# A nanobody against the FKBP-type domain of trigger factor

The target was the FKBP-type prolyl isomerase domain of trigger factor from Bdellovibrio bacteriovorus, and the binder was a 124-residue nanobody. All structures and binding outcomes here came from computational prediction, and none was measured.

Target: GDIAVINFEGFMGGAPLENGSGTDHHLELGAKQFIEGFEDGIVGMKKGETKTLSLKFPDPYHSAELAGKPVEFKVTLNQIKAKVLP

Starting design: QVQLQESGGGLVQAGGSLRLSCTVSGRISSPDTMGWFRQAAGKGREFVAAMNWGDGRTYHTDSVKGRFTISKDSAKNTMYLQMNSLKPEDTAVYYCAHLHLFARDLTPRSVPNWGQGTQVTVSS

Co-folded model of the target and the binder:
């Protein structure tokens, strides 16, 4: 339910993915919006910490170019916010 | 930031056709996926069809395969859903959606923002 405010950059084979980065992205923990393992990799991070996640795109996937391929994410946790409902 | 506006809904008899439009304000990145979802009264939103904006690969839920065709007009920055052989069970509010490159899958949980949608009603 909490919101992780993160910066992230994705890499494949050491090269940055085109449009594979985000700044101050609001990710709701538990919502499972991003590929498997991404949220789990953020659990336990401290504010200001940067961590590299080694993940794999699903196969099949909605991008055939990426399906099944390894990816690394450099993730920085900027802030944790409690979810505020209207 | 991408803003989406659905249109083209209406009332149609079973067996009929409608074409929905999704006008996009802003830039759609080529590796991202654009899609259509729907929500029938009293039910959750469900995936209908999607297109990878770069390679044009399309995906359809089984219940609409062969009946619905997703397409785009890049010059007009518009996505379409051609719906043929409509059935009463296709009745729903239809939403277009923009899914991030890293979106987990083609389910509603992967969609960050929803618009107002456009109503499609198929009478028997």
């Amino acid at each position: 339910g909490d919101i992780a405010v993160i910066n992230f950059e994705g890499f494949m084979g050491g090269a940055p993915l085109e449009n594979g980065s985000g700044t101050d992205h609001h990710l709701e923990l538990g919502a499972k919006q991003f590929i498997e393992g991404f949220e789990d990799g953020i659990v336990g991070m401290k504010k200001g910490e940067t961590k590299t996640l080694s993940l794999k795109f699903p196969d099949p996937y909605h991008s055939a170019e990426l399906a099944g391929k390894p990816v690394e994410f450099k993730v920085t946790l900027n802030q944790i916010k409690a979810k505020v409902l209207p | 930031q991408v803003q989406l506006q659905e249109s083209g809904g209406g009332l149609v008899q079973a067996g009929g056709s409608l074409r929905l439009s999704c006008t996009v304000s802003g830039r759609i990145s080529s590796p991202d996926t654009m899609g259509w979802f729907r929500q029938a009264a009293g039910k959750g939103r469900e995936f209908v069809a999607a297109m990878n904006w770069g390679d044009g690969r399309t995906y359809h839920t089984d219940s609409v395969k062969g009946r619905f065709t997703i397409s785009k007009d890049s010059a007009k920055n518009t996505m379409y859903l051609q719906m043929n052989s409509l059935k009463p069970e296709d009745t729903a509010v239809y939403y277009c959606a923009h899914l991030h490159l890293f979106a987990r899958d083609l389910t509603p949980r992967s969609v960050p923002n929803w618009g107002q949608g456009t109503q499609v009603t198929v009478s028997s």

Residues are numbered sequentially along each chain, without an antibody numbering scheme. In the starting model, CDR3 placed F102 in a pocket formed by target F8, L17, G20, F34, F57 and F73. Binder R104 lay along the target's K32–E36 loop, while binder T33, N52, Y59, A103 and L106 gathered around target H62.

## 1. F102Y

The F102Y variant was predicted to bind better and became the current lead. The CDR3 ring kept its pocket contacts and the backbone hydrogen bond to target I35. Its new hydroxyl reached the backbone of target G10 and G20, plausibly adding a polar anchor without sacrificing packing.

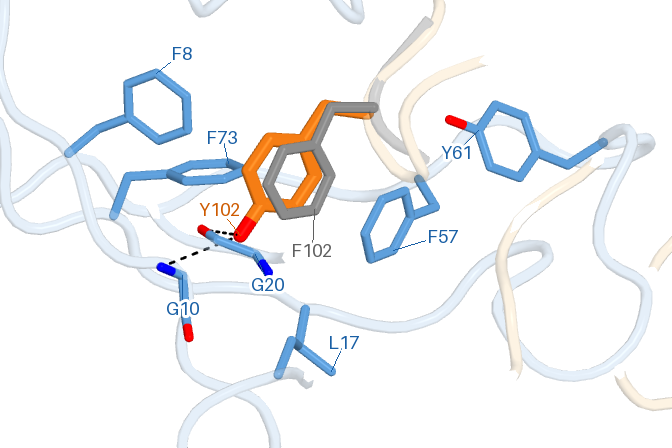
F102Y near target F8, G10, G20 and F73, with the old side chain gray, the new one orange and target residues blue. Here and below, any dashes link polar atoms that lie close in one sampled model; the text follows the consensus of the predictions, so the two can differ.

## 2. Y102G

Y102G appeared to make the binder less potent in the model and was set aside. Glycine kept only the backbone bond to target I35. Neighboring binder L101 picked up target F73 but lost Y61 and L66, apparently a poor exchange for a ring filling the pocket.

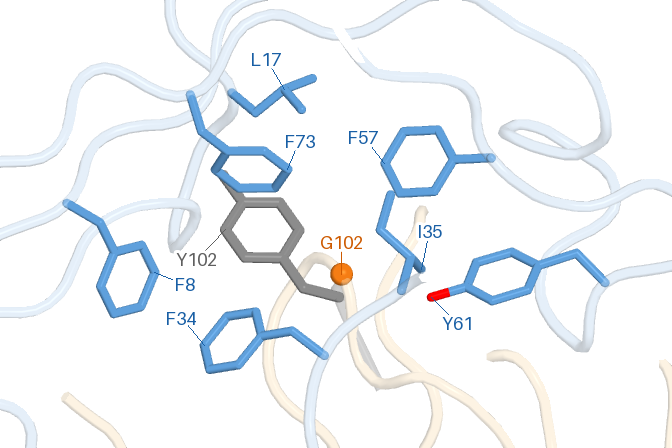
Y102G with target F8, L17, F34, F57 and F73.

## 3. A103R

With A103R, predicted binding was compromised, so alanine stayed. This CDR3 position kept its backbone bonds to target Y61 and H62, and arginine added packing on F34. However, binder H100 lost target F8 and F34, and binder Y102 lost L17, suggesting that the long side chain unsettled its neighbors.

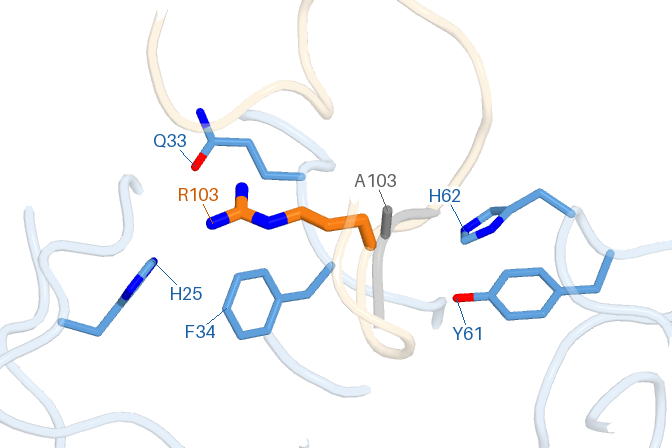
A103R with target F34, Y61 and H62.

## 4. R27P and Y59L

Making R27P and Y59L together gave worse predicted binding, and neither was kept. Proline removed a CDR1 salt bridge to target E18, and leucine in CDR2 lost tyrosine's packing on target H62. Binder D55 also came close to the like-charged target E65. Either substitution could have been responsible.

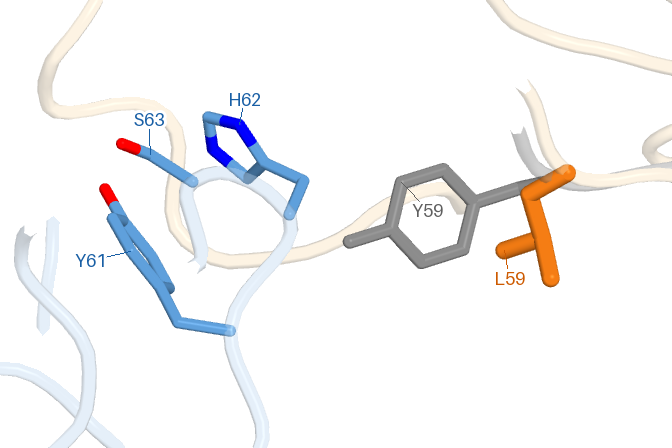
Y59L with target Y61, H62 and S63.

## 5. T33I and S110N

The modeled complex suggested that T33I with S110N loosened binding, and the lead stood. In CDR1, isoleucine still packed on target H62 but could not reproduce threonine's hydrogen bonds, and binder N52 lost its bond there too. In CDR3, asparagine made fuller contact with target Q33. The lost polar network was a plausible cause, though T33I was not tested alone.

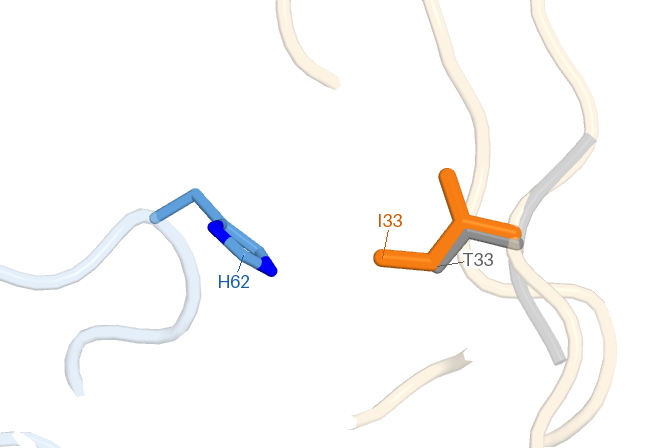
T33I beside target H62, with the old binder laid onto the new pose.

## 6. Y102R and L106I

The Y102R and L106I variant was predicted to bind far worse and was dropped. These CDR3 positions had filled the pocket and packed on target H62, respectively, but the new complex could not be modeled reliably. I suspected the charge introduced among aromatic rings, without being able to exclude L106I.

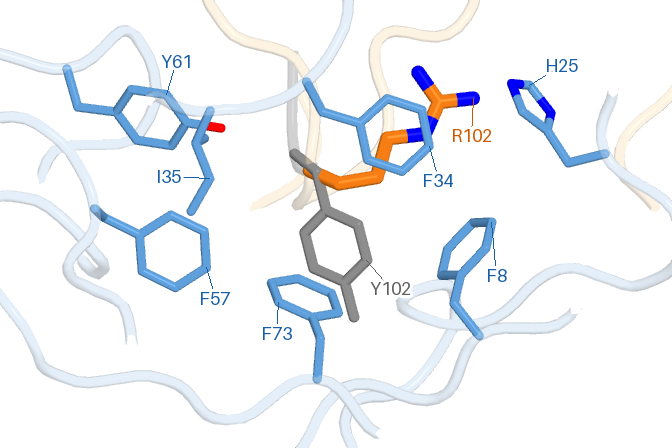
Y102R with target F8, F34, F57 and F73.

## 7. D32E and D105T

D32E with D105T appeared to make the binder more potent in the model, and both entered the current lead. In CDR1, glutamate kept the hydrogen bond to target N19 and, being one carbon longer, also packed against it. Binder R27 gained a backbone bond to N19, and binder P31 reached target E65. CDR3 position 105 made no lasting contact either way, although removing its charge could have helped indirectly.

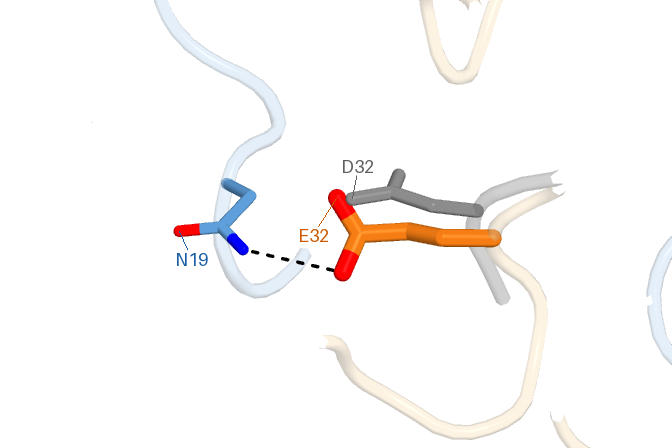
D32E beside target N19.

## 8. E32S

With E32S, predicted binding was severely compromised, so glutamate stayed. Serine no longer held target N19, and the recently gained contacts of binder R27 and P31 disappeared too. A side chain long enough to reach N19 seemed to help position CDR1 as a whole.

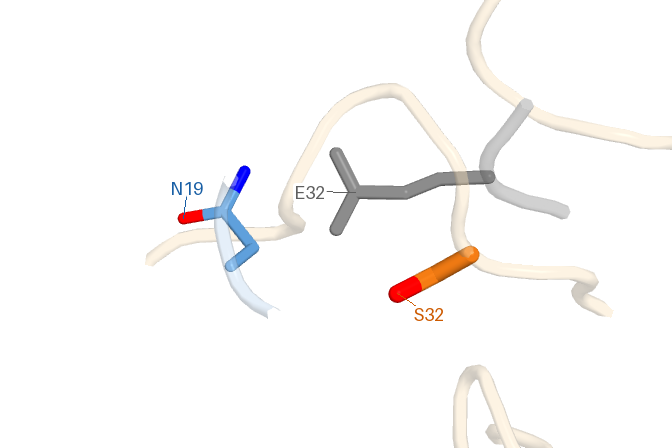
E32S beside target N19.

## 9. A103I

Making A103I gave worse predicted binding, and it was rejected. Isoleucine packed on target H62 but lost alanine's backbone bond to it, while binder H100 traded target F8 for H25. As with arginine, extra bulk seemed to disturb the seating of CDR3.

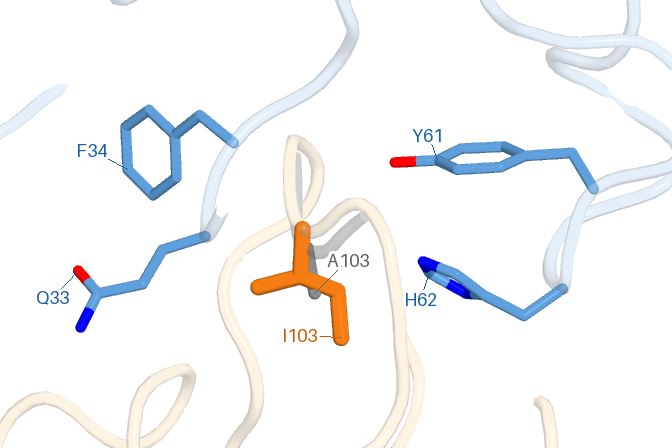
A103I with target F34, Y61 and H62.

## 10. R109Y and P112S

The modeled complex suggested that R109Y with P112S tightened binding, and this became the current lead. Late in CDR3, arginine had formed a salt bridge with target E28 but also sat near the positive K83. Tyrosine shed both interactions, kept packing on target A31 and made a backbone bond to Q33, which binder S110 now also hydrogen-bonded. Position 112 had no persistent target contact before or after, and the two contributions could not be separated.

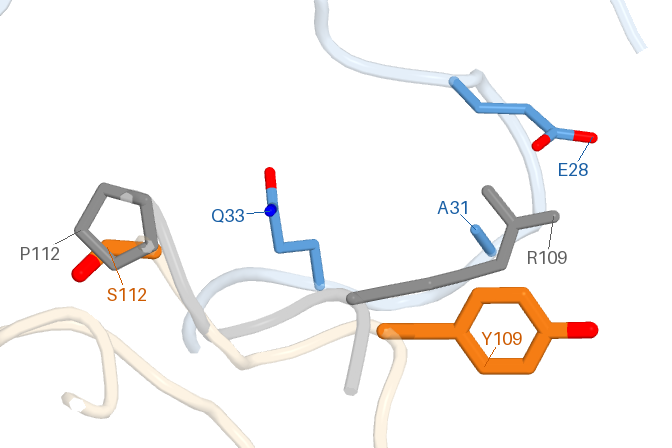
R109Y and P112S with target E28, A31 and Q33.

## 11. P31A and Y109R

The P31A and Y109R variant showed no real gain or loss in predicted binding and was not adopted. Alanine in CDR1 kept proline's contacts with target S63 and L66, losing only E65. Arginine matched tyrosine's contacts with target A31 and Q33, hinting that the previous gain did not depend on tyrosine itself.

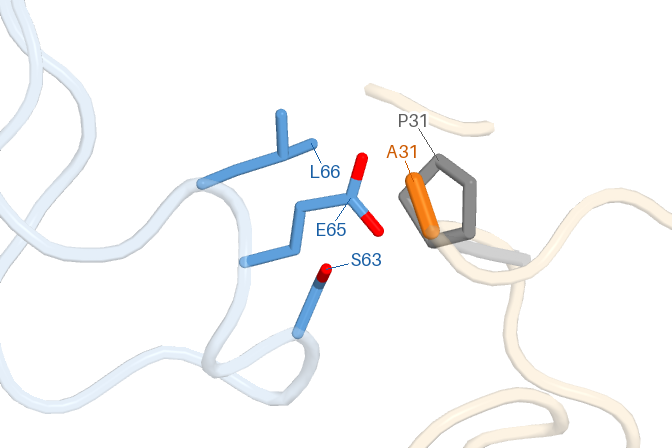
P31A with target S63, E65 and L66.

## 12. S30R

S30R appeared to leave the binder about equally potent in the model, and serine stayed. This CDR1 position exchanged a hydrogen bond to target E65 for a salt bridge, while binder P31 lost its packing on E65. The two effects may have cancelled, and salt bridges at an interface's edge often add little.

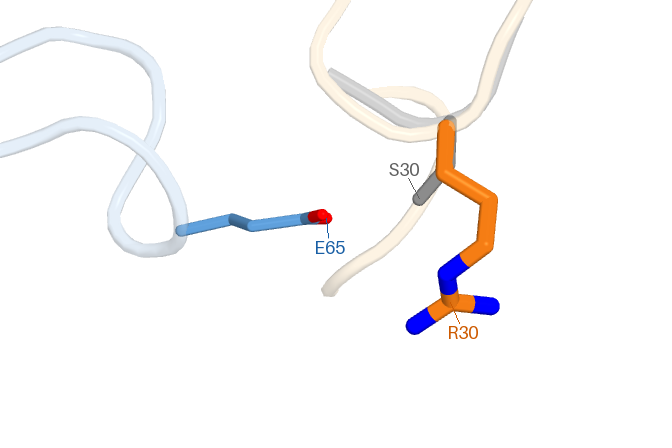
S30R beside target E65.

## 13. S30R and A103Q

With S30R and A103Q, predicted binding was badly compromised, and the pair was discarded. Arginine again paired with target E65. Glutamine packed on and hydrogen-bonded to target H62, but the backbone bond from position 103 to H62 was lost, as was binder T33's packing there. Since S30R alone was neutral, A103Q was the likely cause, again suggesting little room at this position.

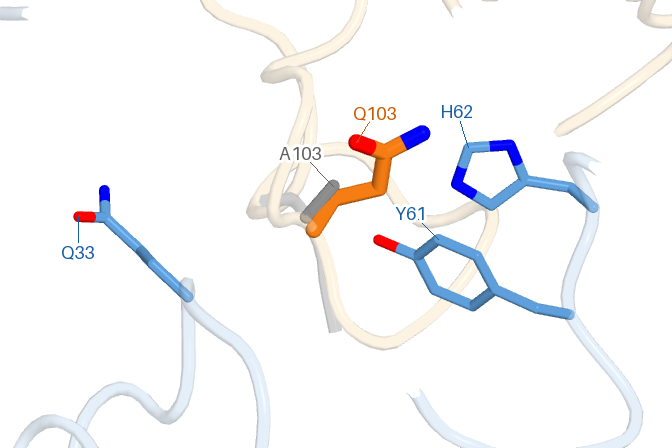
A103Q with target Q33, Y61 and H62.

## 14. L101G and L106F

Making L101G and L106F gave far worse predicted binding, and neither was retained. Binder L101 had packed between target L17 and L66 and made a backbone bond to Y61, whereas glycine only grazed the surface. Phenylalanine still packed on target H62, but binder Y102 lost its bond to target G10. Losing leucine's support beside the pocket seemed the likelier explanation, though it was not isolated.

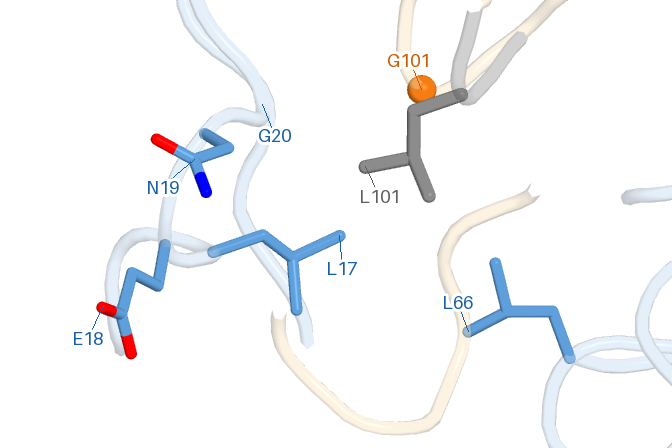
L101G with target L17, N19 and L66.

## 15. Y102K

The modeled complex suggested that Y102K greatly loosened binding, so tyrosine stayed. Its extensive pocket contacts gave way to a placement too uncertain to interpret. This single substitution supported the inference that a flexible, charged side chain suits the hydrophobic pocket poorly.

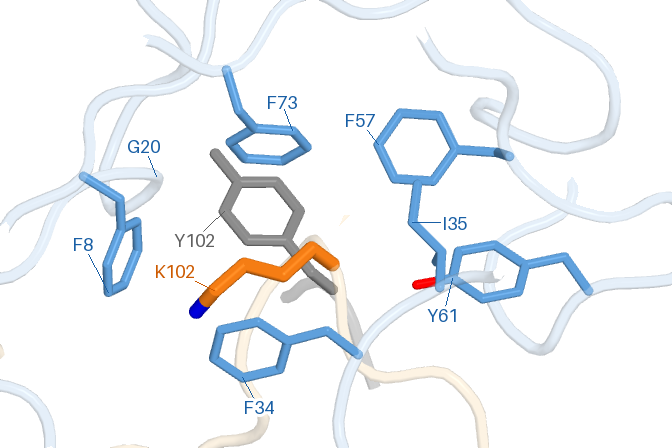
Y102K with target F8, F34, F57 and F73.

## 16. Y102F and Y109R

The Y102F and Y109R variant was predicted to bind about equally well and did not replace the current lead. Phenylalanine kept the pocket packing but lost the bonds to target G10 and G20, while arginine regained the salt bridge to target E28. That bridge may have compensated, or the hydroxyl may have mattered less in this background.

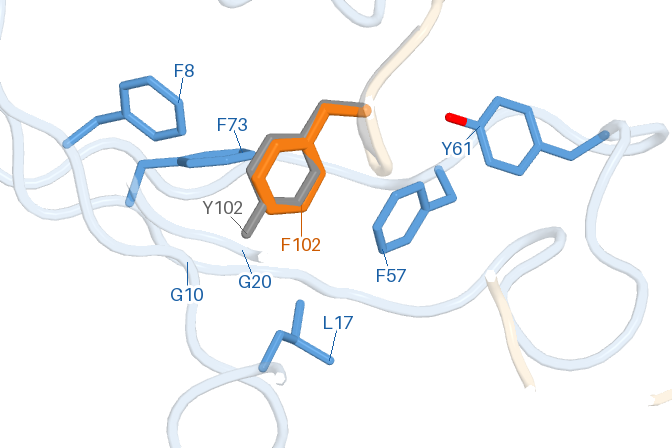
Y102F with target F8, G10, G20 and F73.

## The final design

The best design was variant 10, carrying D32E, F102Y, D105T, R109Y and P112S. It had a confidently modeled interface and was predicted to bind far better than the start.

Final design: QVQLQESGGGLVQAGGSLRLSCTVSGRISSPETMGWFRQAAGKGREFVAAMNWGDGRTYHTDSVKGRFTISKDSAKNTMYLQMNSLKPEDTAVYYCAHLHLYARTLTPYSVSNWGQGTQVTVSS

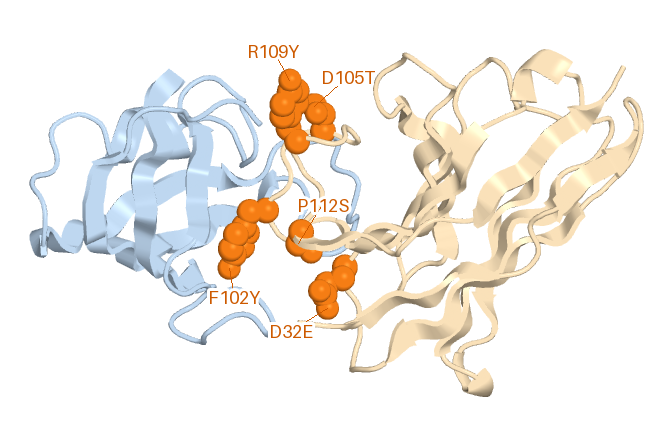
The final complex, with the target pale blue, the binder pale orange and side chains that differ from the start as orange spheres.

## What this target wants

The predictions favored an aromatic ring at binder position 102, filling the pocket around target F8, F34, F57 and F73. Tyrosine had the edge when compared alone, phenylalanine was workable, and glycine or a positive charge fared poorly. Beside it, they favored a small alanine at 103, preserving backbone bonds to target Y61 and H62, and probably a hydrophobic leucine at 101. Larger residues at 103 lost out even when they added contacts.

In CDR1, the models favored glutamate at 32, long enough to hold target N19, and disfavored shortening it to serine. Paired substitutions more tentatively supported keeping binder T33 and Y59 against target H62, and binder R27 against target E18. Binder R104 lay along the target's K32–E36 loop but was never varied. Positions 30, 31 and 109 appeared more tolerant, and adding a salt bridge did not by itself improve predicted binding.